Mutating a minibinder against the methyltransferase RsmD

A methionine lay midway along a beta strand of the target, with a lysine and an isoleucine nearby and helices on either side. The protein was the 16S rRNA (guanine(966)-N(2))-methyltransferase RsmD from a Thermotogota bacterium, and the binder was a minibinder of 63 residues.

Target sequence: MCRGGLVLATLEITGGVFKGRNIRTVDDPRTRYTPSLVRKAVFDLFDVEDASFADVFAGSGVMGFEALSRGAREVMMVDISRRSVRAIIKNAELLGVKEKIKVMQIDFRKALELFGAEPPDFVFLDPPFNSGYVAEVIRLVERHHPFNRALILEASKHESSNIDTHINAEIRRYGDIWLWIFSQES

Starting binder: MTRTERDLRAGAAEALRLLRASPGARVEVRLSADGDLVIVDVYEPDDPDRPNTYYVSREVLRR

Predicted structure:
Amino acid sequence: MCRGGLVLATLEITGGVFKGRNIRTVDDPRTRYTPSLVRKAVFDLFDVEDASFADVFAGSGVMGFEALSRGAREVMMVDISRRSVRAIIKNAELLGVKEKIKVMQIDFRKALELFGAEPPDFVFLDPPFNSGYVAEVIRLVERHHPFNRALILEASKHESSNIDTHINAEIRRYGDIWLWIFSQES
Amino acid sequence: MTRTERDLRAGAAEALRLLRASPGARVEVRLSADGDLVIVDVYEPDDPDRPNTYYVSREVLRR
Repeated sequence: MCRGGLVLATLEITGGVFKGRNIRTVDDPRTRYTPSLVRKAVFDLFDVEDASFADVFAGSGVMGFEALSRGAREVMMVDISRRSVRAIIKNAELLGVKEKIKVMQIDFRKALELFGAEPPDFVFLDPPFNSGYVAEVIRLVERHHPFNRALILEASKHESSNIDTHINAEIRRYGDIWLWIFSQES
Repeated sequence: MTRTERDLRAGAAEALRLLRASPGARVEVRLSADGDLVIVDVYEPDDPDRPNTYYVSREVLRR
């Protein structure tokens, strides 16, 4: 995706109090965004009302803003990219929700370590496809247990097919996108 | 207490929490240009030139 610098693509929030509102994408053609169908599926699986939610590899922050729209109490947005951090803060300003977010310009490994000590209720991760990070995220999830209720890892079919099958996670498949779902045993 | 003082006190508390998680780090607290966010930079000893940066509103820190 290449721009003349005048208009950036937008993403529409699919549910909750901000349904139909648009947020701006990051001005980086390499950035991929979770499709609206998959976003709806994530939030059909998990009720985020009055919960804390972390959006790791946040990009423009669309998953975190979907969570806020659906009643999340607070959202932590993690991305190493300065462009993403700027987009997240701008979108939070446009939606009037700066007071409900914490933006962390840190590496995902550090974020998962911190979440091990102070776990959010829900964590969502969308590493770049074919980055090699999927297996590492799974190892860190098993090491740190960085969530109170559930964690969802979005990965390509290709990367998912290369992972050892003894992982204790539920898998939901949406074409070439697979969701790895880790849940707290009650 | 002024808004700026309250925000800096909240930022200092967050910096102490983060320092406990990152022993030996250098921590700096600042306010965003518009004053709505507290910014905490954590410089790990093995990467002293590139901080981990946390942007937090005063309202989030009060919880």

All structures and binding outcomes here were predicted by computer, and none was measured in an experiment. Each mutant was made from the best design so far, called the template, and replaced it only if predicted to bind better.

The first mutant changed N to R at position 52, on the binder's third strand. N52 had no dependable contacts, because the starting design could not be placed on the target with confidence. Once R was introduced, the predicted interaction strengthened greatly, and this mutant became the template. R52 lay against the target's I106 and K110. Its long side chain probably supplied enough packing to outweigh the positive charge it shared with K110.

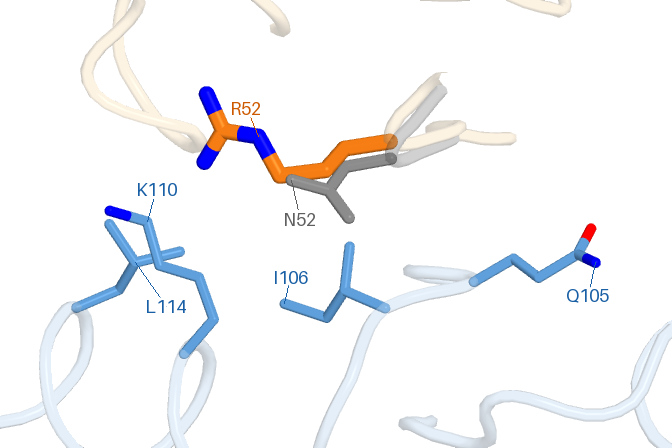
N to R at position 52 near the target's I106 and K110, with the old side chain gray, the new one orange and target residues blue. Dashes in these pictures mark polar contacts in a single prediction; some don't hold up in repeat predictions, and the text doesn't count them.

In a binder loop, R was changed to E at position 20, where it had rested on the target's L114 and A117. Predicted affinity turned out far lower, and no reliable binding position remained. The nonpolar stem of R may have covered that hydrophobic patch in a way the shorter, acidic E could not.

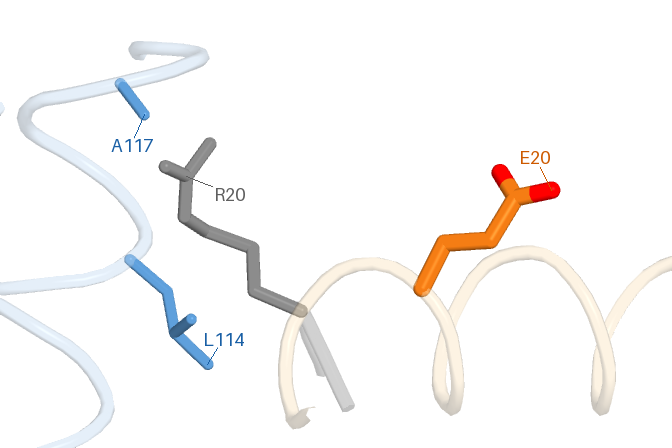
R to E at position 20, overlaid on the template's pose beside L114 and A117.

D to L at position 34 altered a loop residue that had formed a salt bridge with the target's K98 while sitting near the like-charged E93. With this mutation, modelled binding weakened. L34 only grazed E93 and made no salt bridge, which suggested that attraction to K98 was worth more than relief from the neighbouring acid.

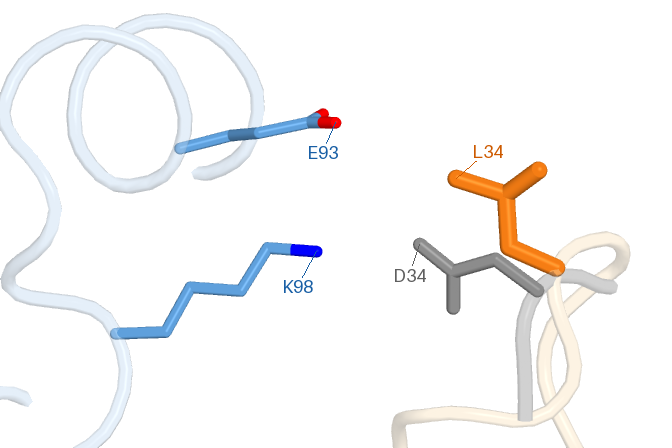
D to L at position 34, shown with E93 and K98.

On the binder's first helix, E became D at position 14, the site of a salt bridge to the target's K102. Compared with the template, the mutant was predicted to have reduced affinity. D14 kept the bridge, while the binder's R17 now sat near the positive K102. The shorter acid may have paired less comfortably, but the contacts gave no firm explanation.

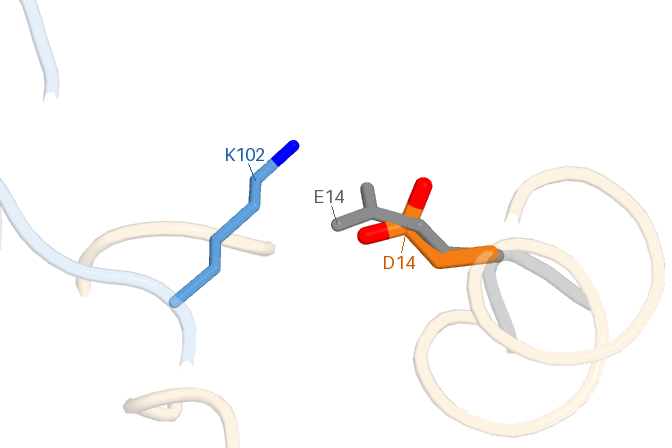
E to D at position 14, shown with K102.

P to S at position 51 replaced a loop residue that had only brushed the target's Q105. With S, the binder was predicted to hold the target much less firmly, and its placement became uncertain. So small a contact could hardly account for this. The rigid ring of P may instead have shaped the loop leading into the third strand.

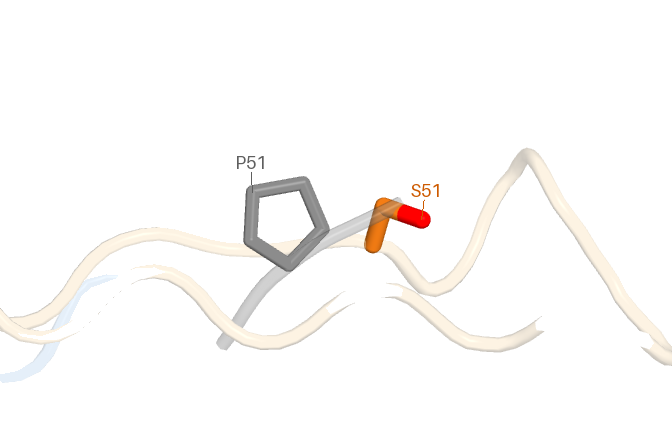
P to S at position 51, with no target residue close enough to draw.

Next came R to D at position 52, where R had leaned on the target's I106 and K110. Relative to the template, this greatly weakened the computed association and left no trustworthy pose. An acid might have seemed a natural partner for K110, but D is short, like the original N. Reach and packing apparently mattered more here than complementary charge.

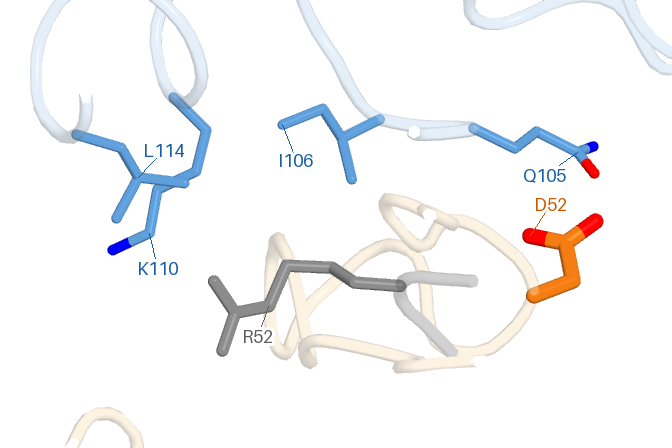
R to D at position 52, overlaid on the template's pose near I106 and K110.

Y was changed to K at position 54, a third-strand residue whose ring had lain against the target's K102. Once K was in place, the predicted interaction weakened sharply, and the binder could no longer be located with confidence. A positive charge was probably unwelcome beside K102 and the nonpolar M104.

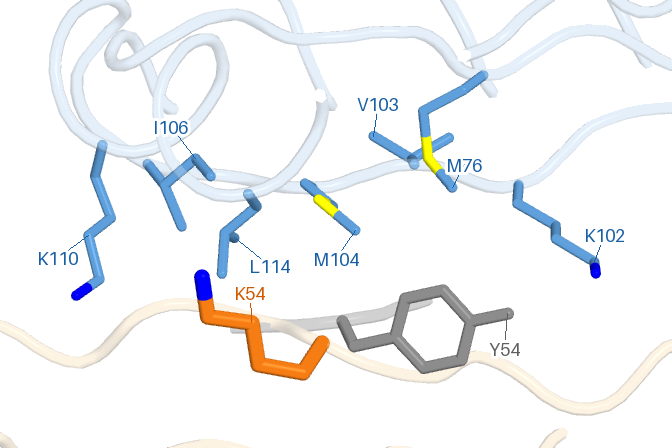
Y to K at position 54, overlaid on the template's pose near K102, V103 and M104.

L to V at position 19 altered a first-helix residue that had nestled against the target's M104 and I106. Computed affinity came out far lower. V19 made only glancing contact with M104, K110 and L114. Elsewhere, the binder's L37 met K98 and its R63 approached the like-charged K102. V was likely too short to fill this hydrophobic space, and it also suits helices less well than L.

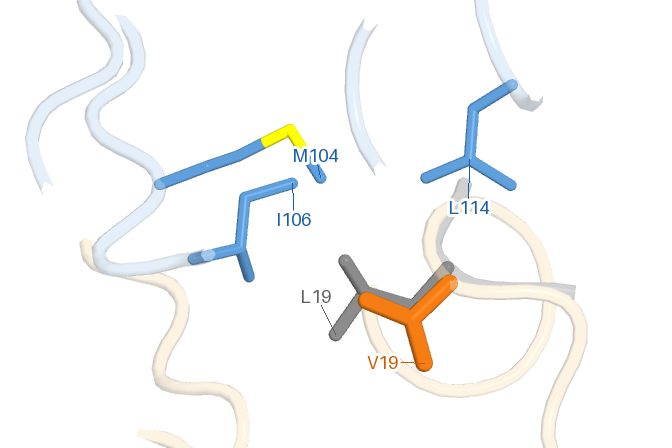
L to V at position 19, shown with M104, I106 and L114.

In the binder's second helix, V was changed to Q at position 60, where it had touched the target's E99. With this mutation, predicted binding weakened greatly, and no dependable pose emerged. A compact nonpolar residue may have seated this helix against the target better than a longer, polar one could.

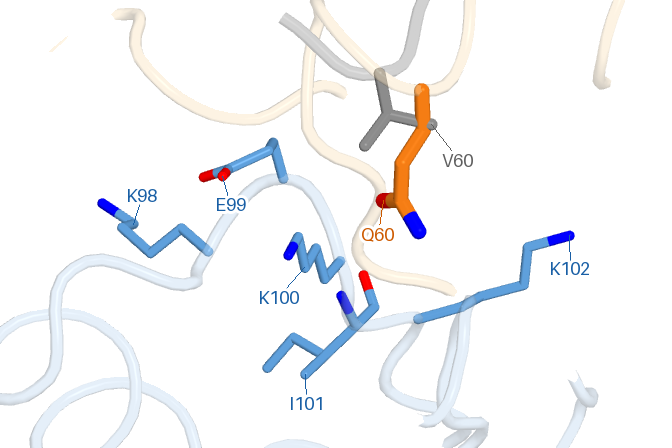
V to Q at position 60, shown with the target stretch from K98 to K102.

Y to L at position 54 again removed the ring lying against the target's K102. This mutation was predicted to enhance affinity, and it joined R52 in the template. L54 lightly touched K102, V103 and M104. The contacts did not readily explain the gain, though a smaller, uncharged side chain may have let the strands settle together. The binder's R17 also came near K102, as it had with D14, so that proximity alone was evidently tolerable.

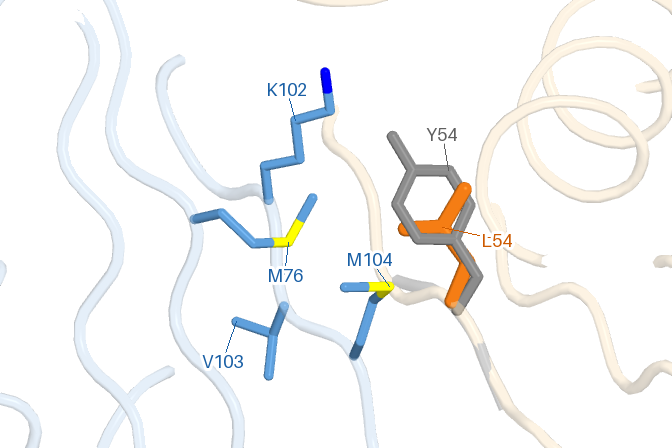
Y to L at position 54, shown with K102, V103 and M104.

S was changed to R at position 57, on the third strand. S57 had sat against the target's E99, hydrogen-bonded to its backbone, and paired backbone to backbone with I101. With R, the modelled binder held the target far less firmly and had no convincing placement. Despite the acidic E99 nearby, there was probably too little room for so large a residue.

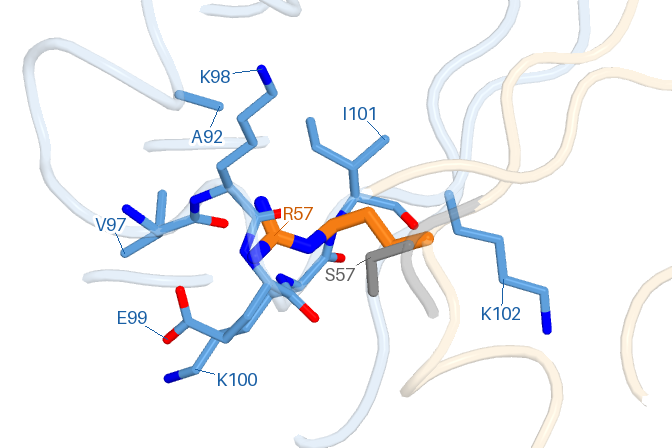
S to R at position 57, overlaid on the template's pose among K98, E99, K100 and I101.

L to N at position 37 altered a second-strand residue that had fitted against the target's I89, K98 and I101. Relative to the template, the predicted association weakened greatly. N37 merely skimmed I89, and the binder's D34 lost its salt bridge to K98. A polar amide seemed a poor substitute for L against these largely hydrocarbon surfaces.

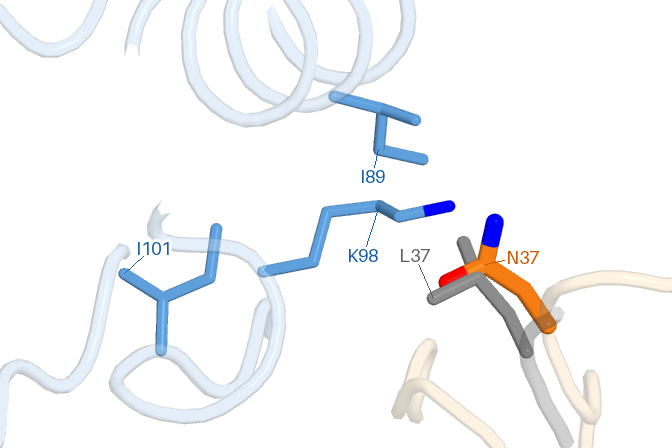
L to N at position 37, shown with I89, K98 and I101.

Another mutant changed L to Y at position 19, the residue resting on the target's M104 and I106. Once Y was introduced, the computed interaction weakened. Y19 contacted I106, K110 and L114 but left M104. The binder's L18 and L54 gained packing on K102 and M104 respectively, while R20 lost A117 and R52 lost K110. The hydroxyl-tipped ring may have reached too far and displaced its neighbours.

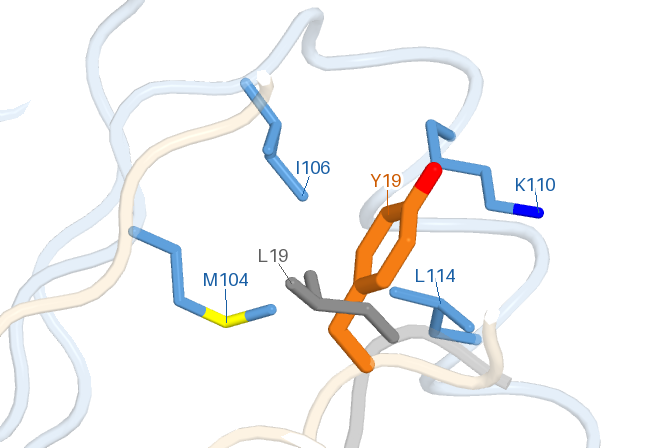
L to Y at position 19, shown with M104, I106, K110 and L114.

L to F at position 19 replaced the same contact with the target's M104 and I106. Predicted affinity turned out higher, and F19 was carried into the template. It retained both partners, presumably covering them more fully. Taken with V and Y, this suggested a space that preferred a large hydrophobic side chain without a polar tip.

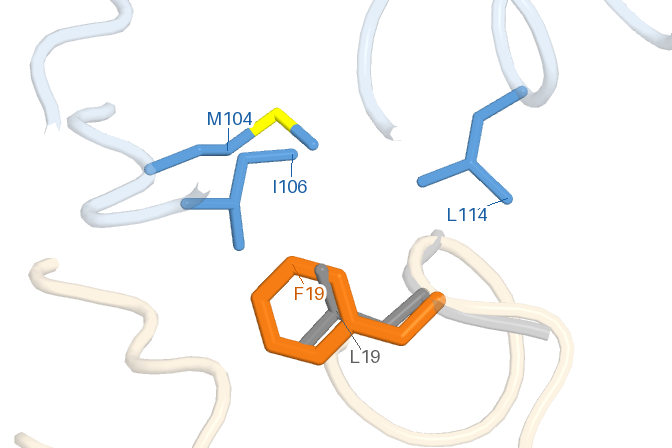
L to F at position 19, shown with M104, I106 and L114.

S to T at position 57 altered the residue hydrogen-bonded to the backbones of the target's E99 and I101. With this mutation, modelled binding held about steady, so the template kept S. T57 gave up those bonds and leaned on K98. The binder's Y55 gained contact with V103, V60 shifted from K100 to E99, and L37 lost I101. These exchanges apparently balanced, with T still small enough to fit.

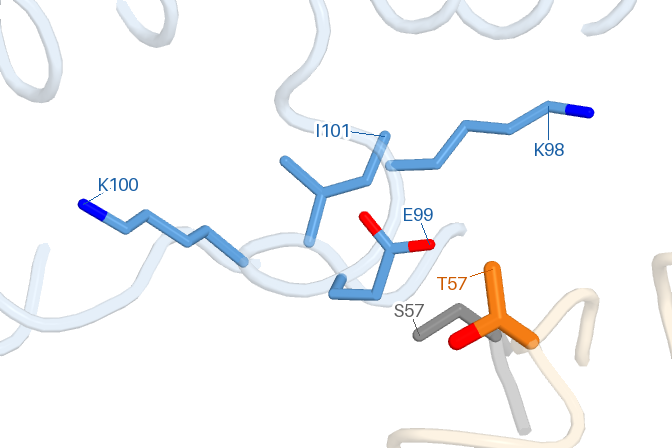
S to T at position 57, shown with K98, E99, K100 and I101.

On the second helix, E became Y at position 59, where it had lain against the target's E99. The mutation was predicted to roughly preserve affinity and was not kept. Y59 scarcely reached E99. The binder's Y55 picked up V103 and V60 picked up E99, while L37 lost I101 and S57 lost its hydrogen bonds. Position 59 seemed to contribute little through its own side chain.

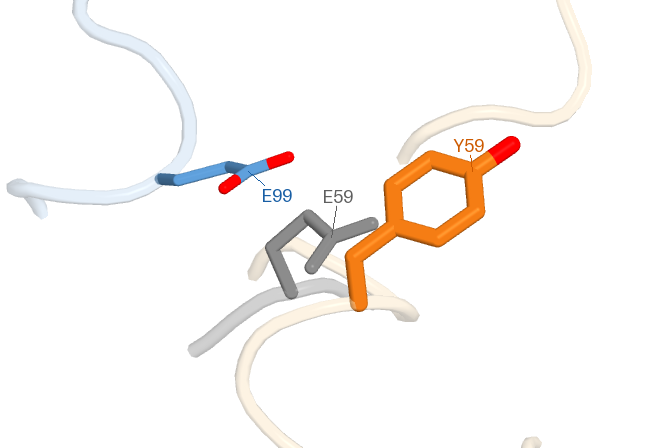
E to Y at position 59, shown with E99.

L to M at position 18 changed a first-helix residue that had rested against the target's K102. With M, the binder was expected to hold the target about as firmly, and the template stayed as it was. M18 touched both K102 and M104, but the added contact may have been offset by the cost of ordering a more flexible side chain.

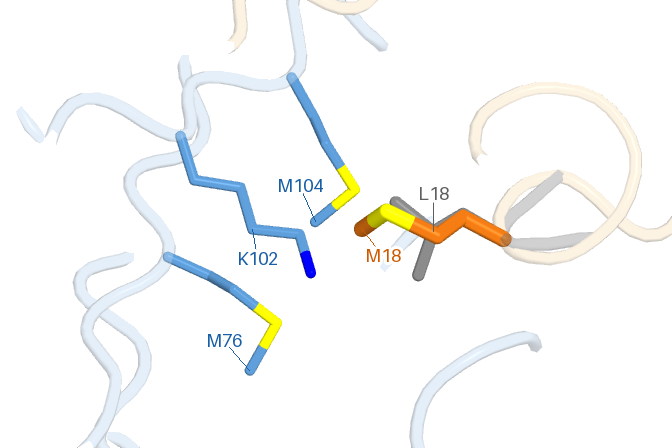
L to M at position 18, shown with M76, K102 and M104.

Y was changed to I at position 55, on the third strand. Y55 had covered the target's V85 and I89, hydrogen-bonded to Q105, and paired backbone to backbone with V103. Relative to the template, the predicted association was essentially unaltered, and Y was retained. I55 kept I89 and the backbone pairing but lost V85 and Q105. The binder's S57 traded its E99 contacts for K98, V60 met E99, and L37 lost I101. Strand pairing and some hydrophobic cover appeared to suffice.

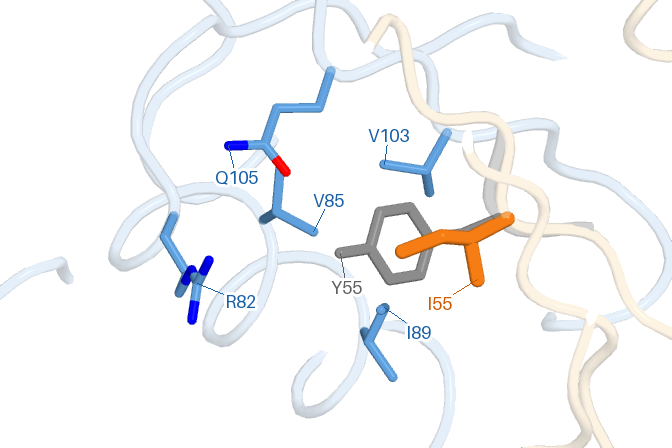
Y to I at position 55, shown with V85, I89, V103 and Q105.

The best design overall carried N to R at position 52, Y to L at position 54 and L to F at position 19. It had a confidently modelled interface and was predicted to bind far better than the start.

Final binder: MTRTERDLRAGAAEALRLFRASPGARVEVRLSADGDLVIVDVYEPDDPDRPRTLYVSREVLRR

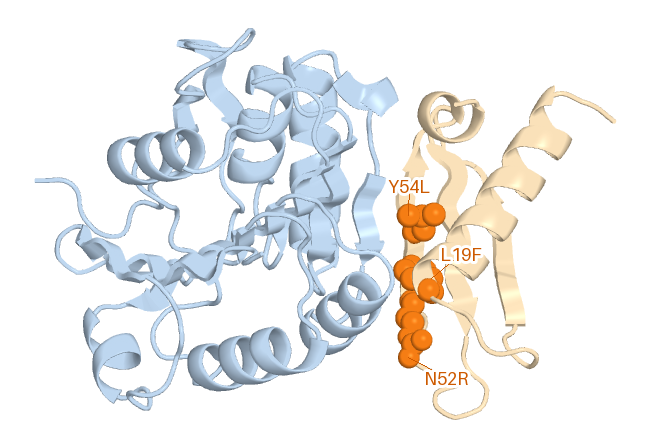
The whole final complex, with the target pale blue, the binder pale orange and the side chains that differ from the start as orange spheres.

The predictions favored a binder whose strand ran alongside the target's, with positions 53, 55 and 57 bonding backbone to backbone with Q105, V103 and I101. Hydrophobic packing flanked that pairing: F at binder position 19 on the target's M104 and I106, L at 37 on I89 and I101, and Y or I at 55 on I89. Long R side chains suited positions 52 and 20, reaching I106 and K110 from the former and L114 and A117 from the latter. Acids served at the edges, with the binder's E14 facing K102 and its D34 and D36 facing K98. The models also preferred L at 54, a small residue at 57, V at 60 and P at 51, while positions 18 and 59 tolerated the replacements tried.

The predictions disfavored shrinking position 19 or giving it a hydroxyl, placing polar amides at 37 or 60, shortening the acid at 14 and removing the one at 34. They also went against acids at 20 or 52 and long basic residues at 54 or 57. On this target, a nearby opposite charge was no guarantee of better predicted binding when the side chain had the wrong size.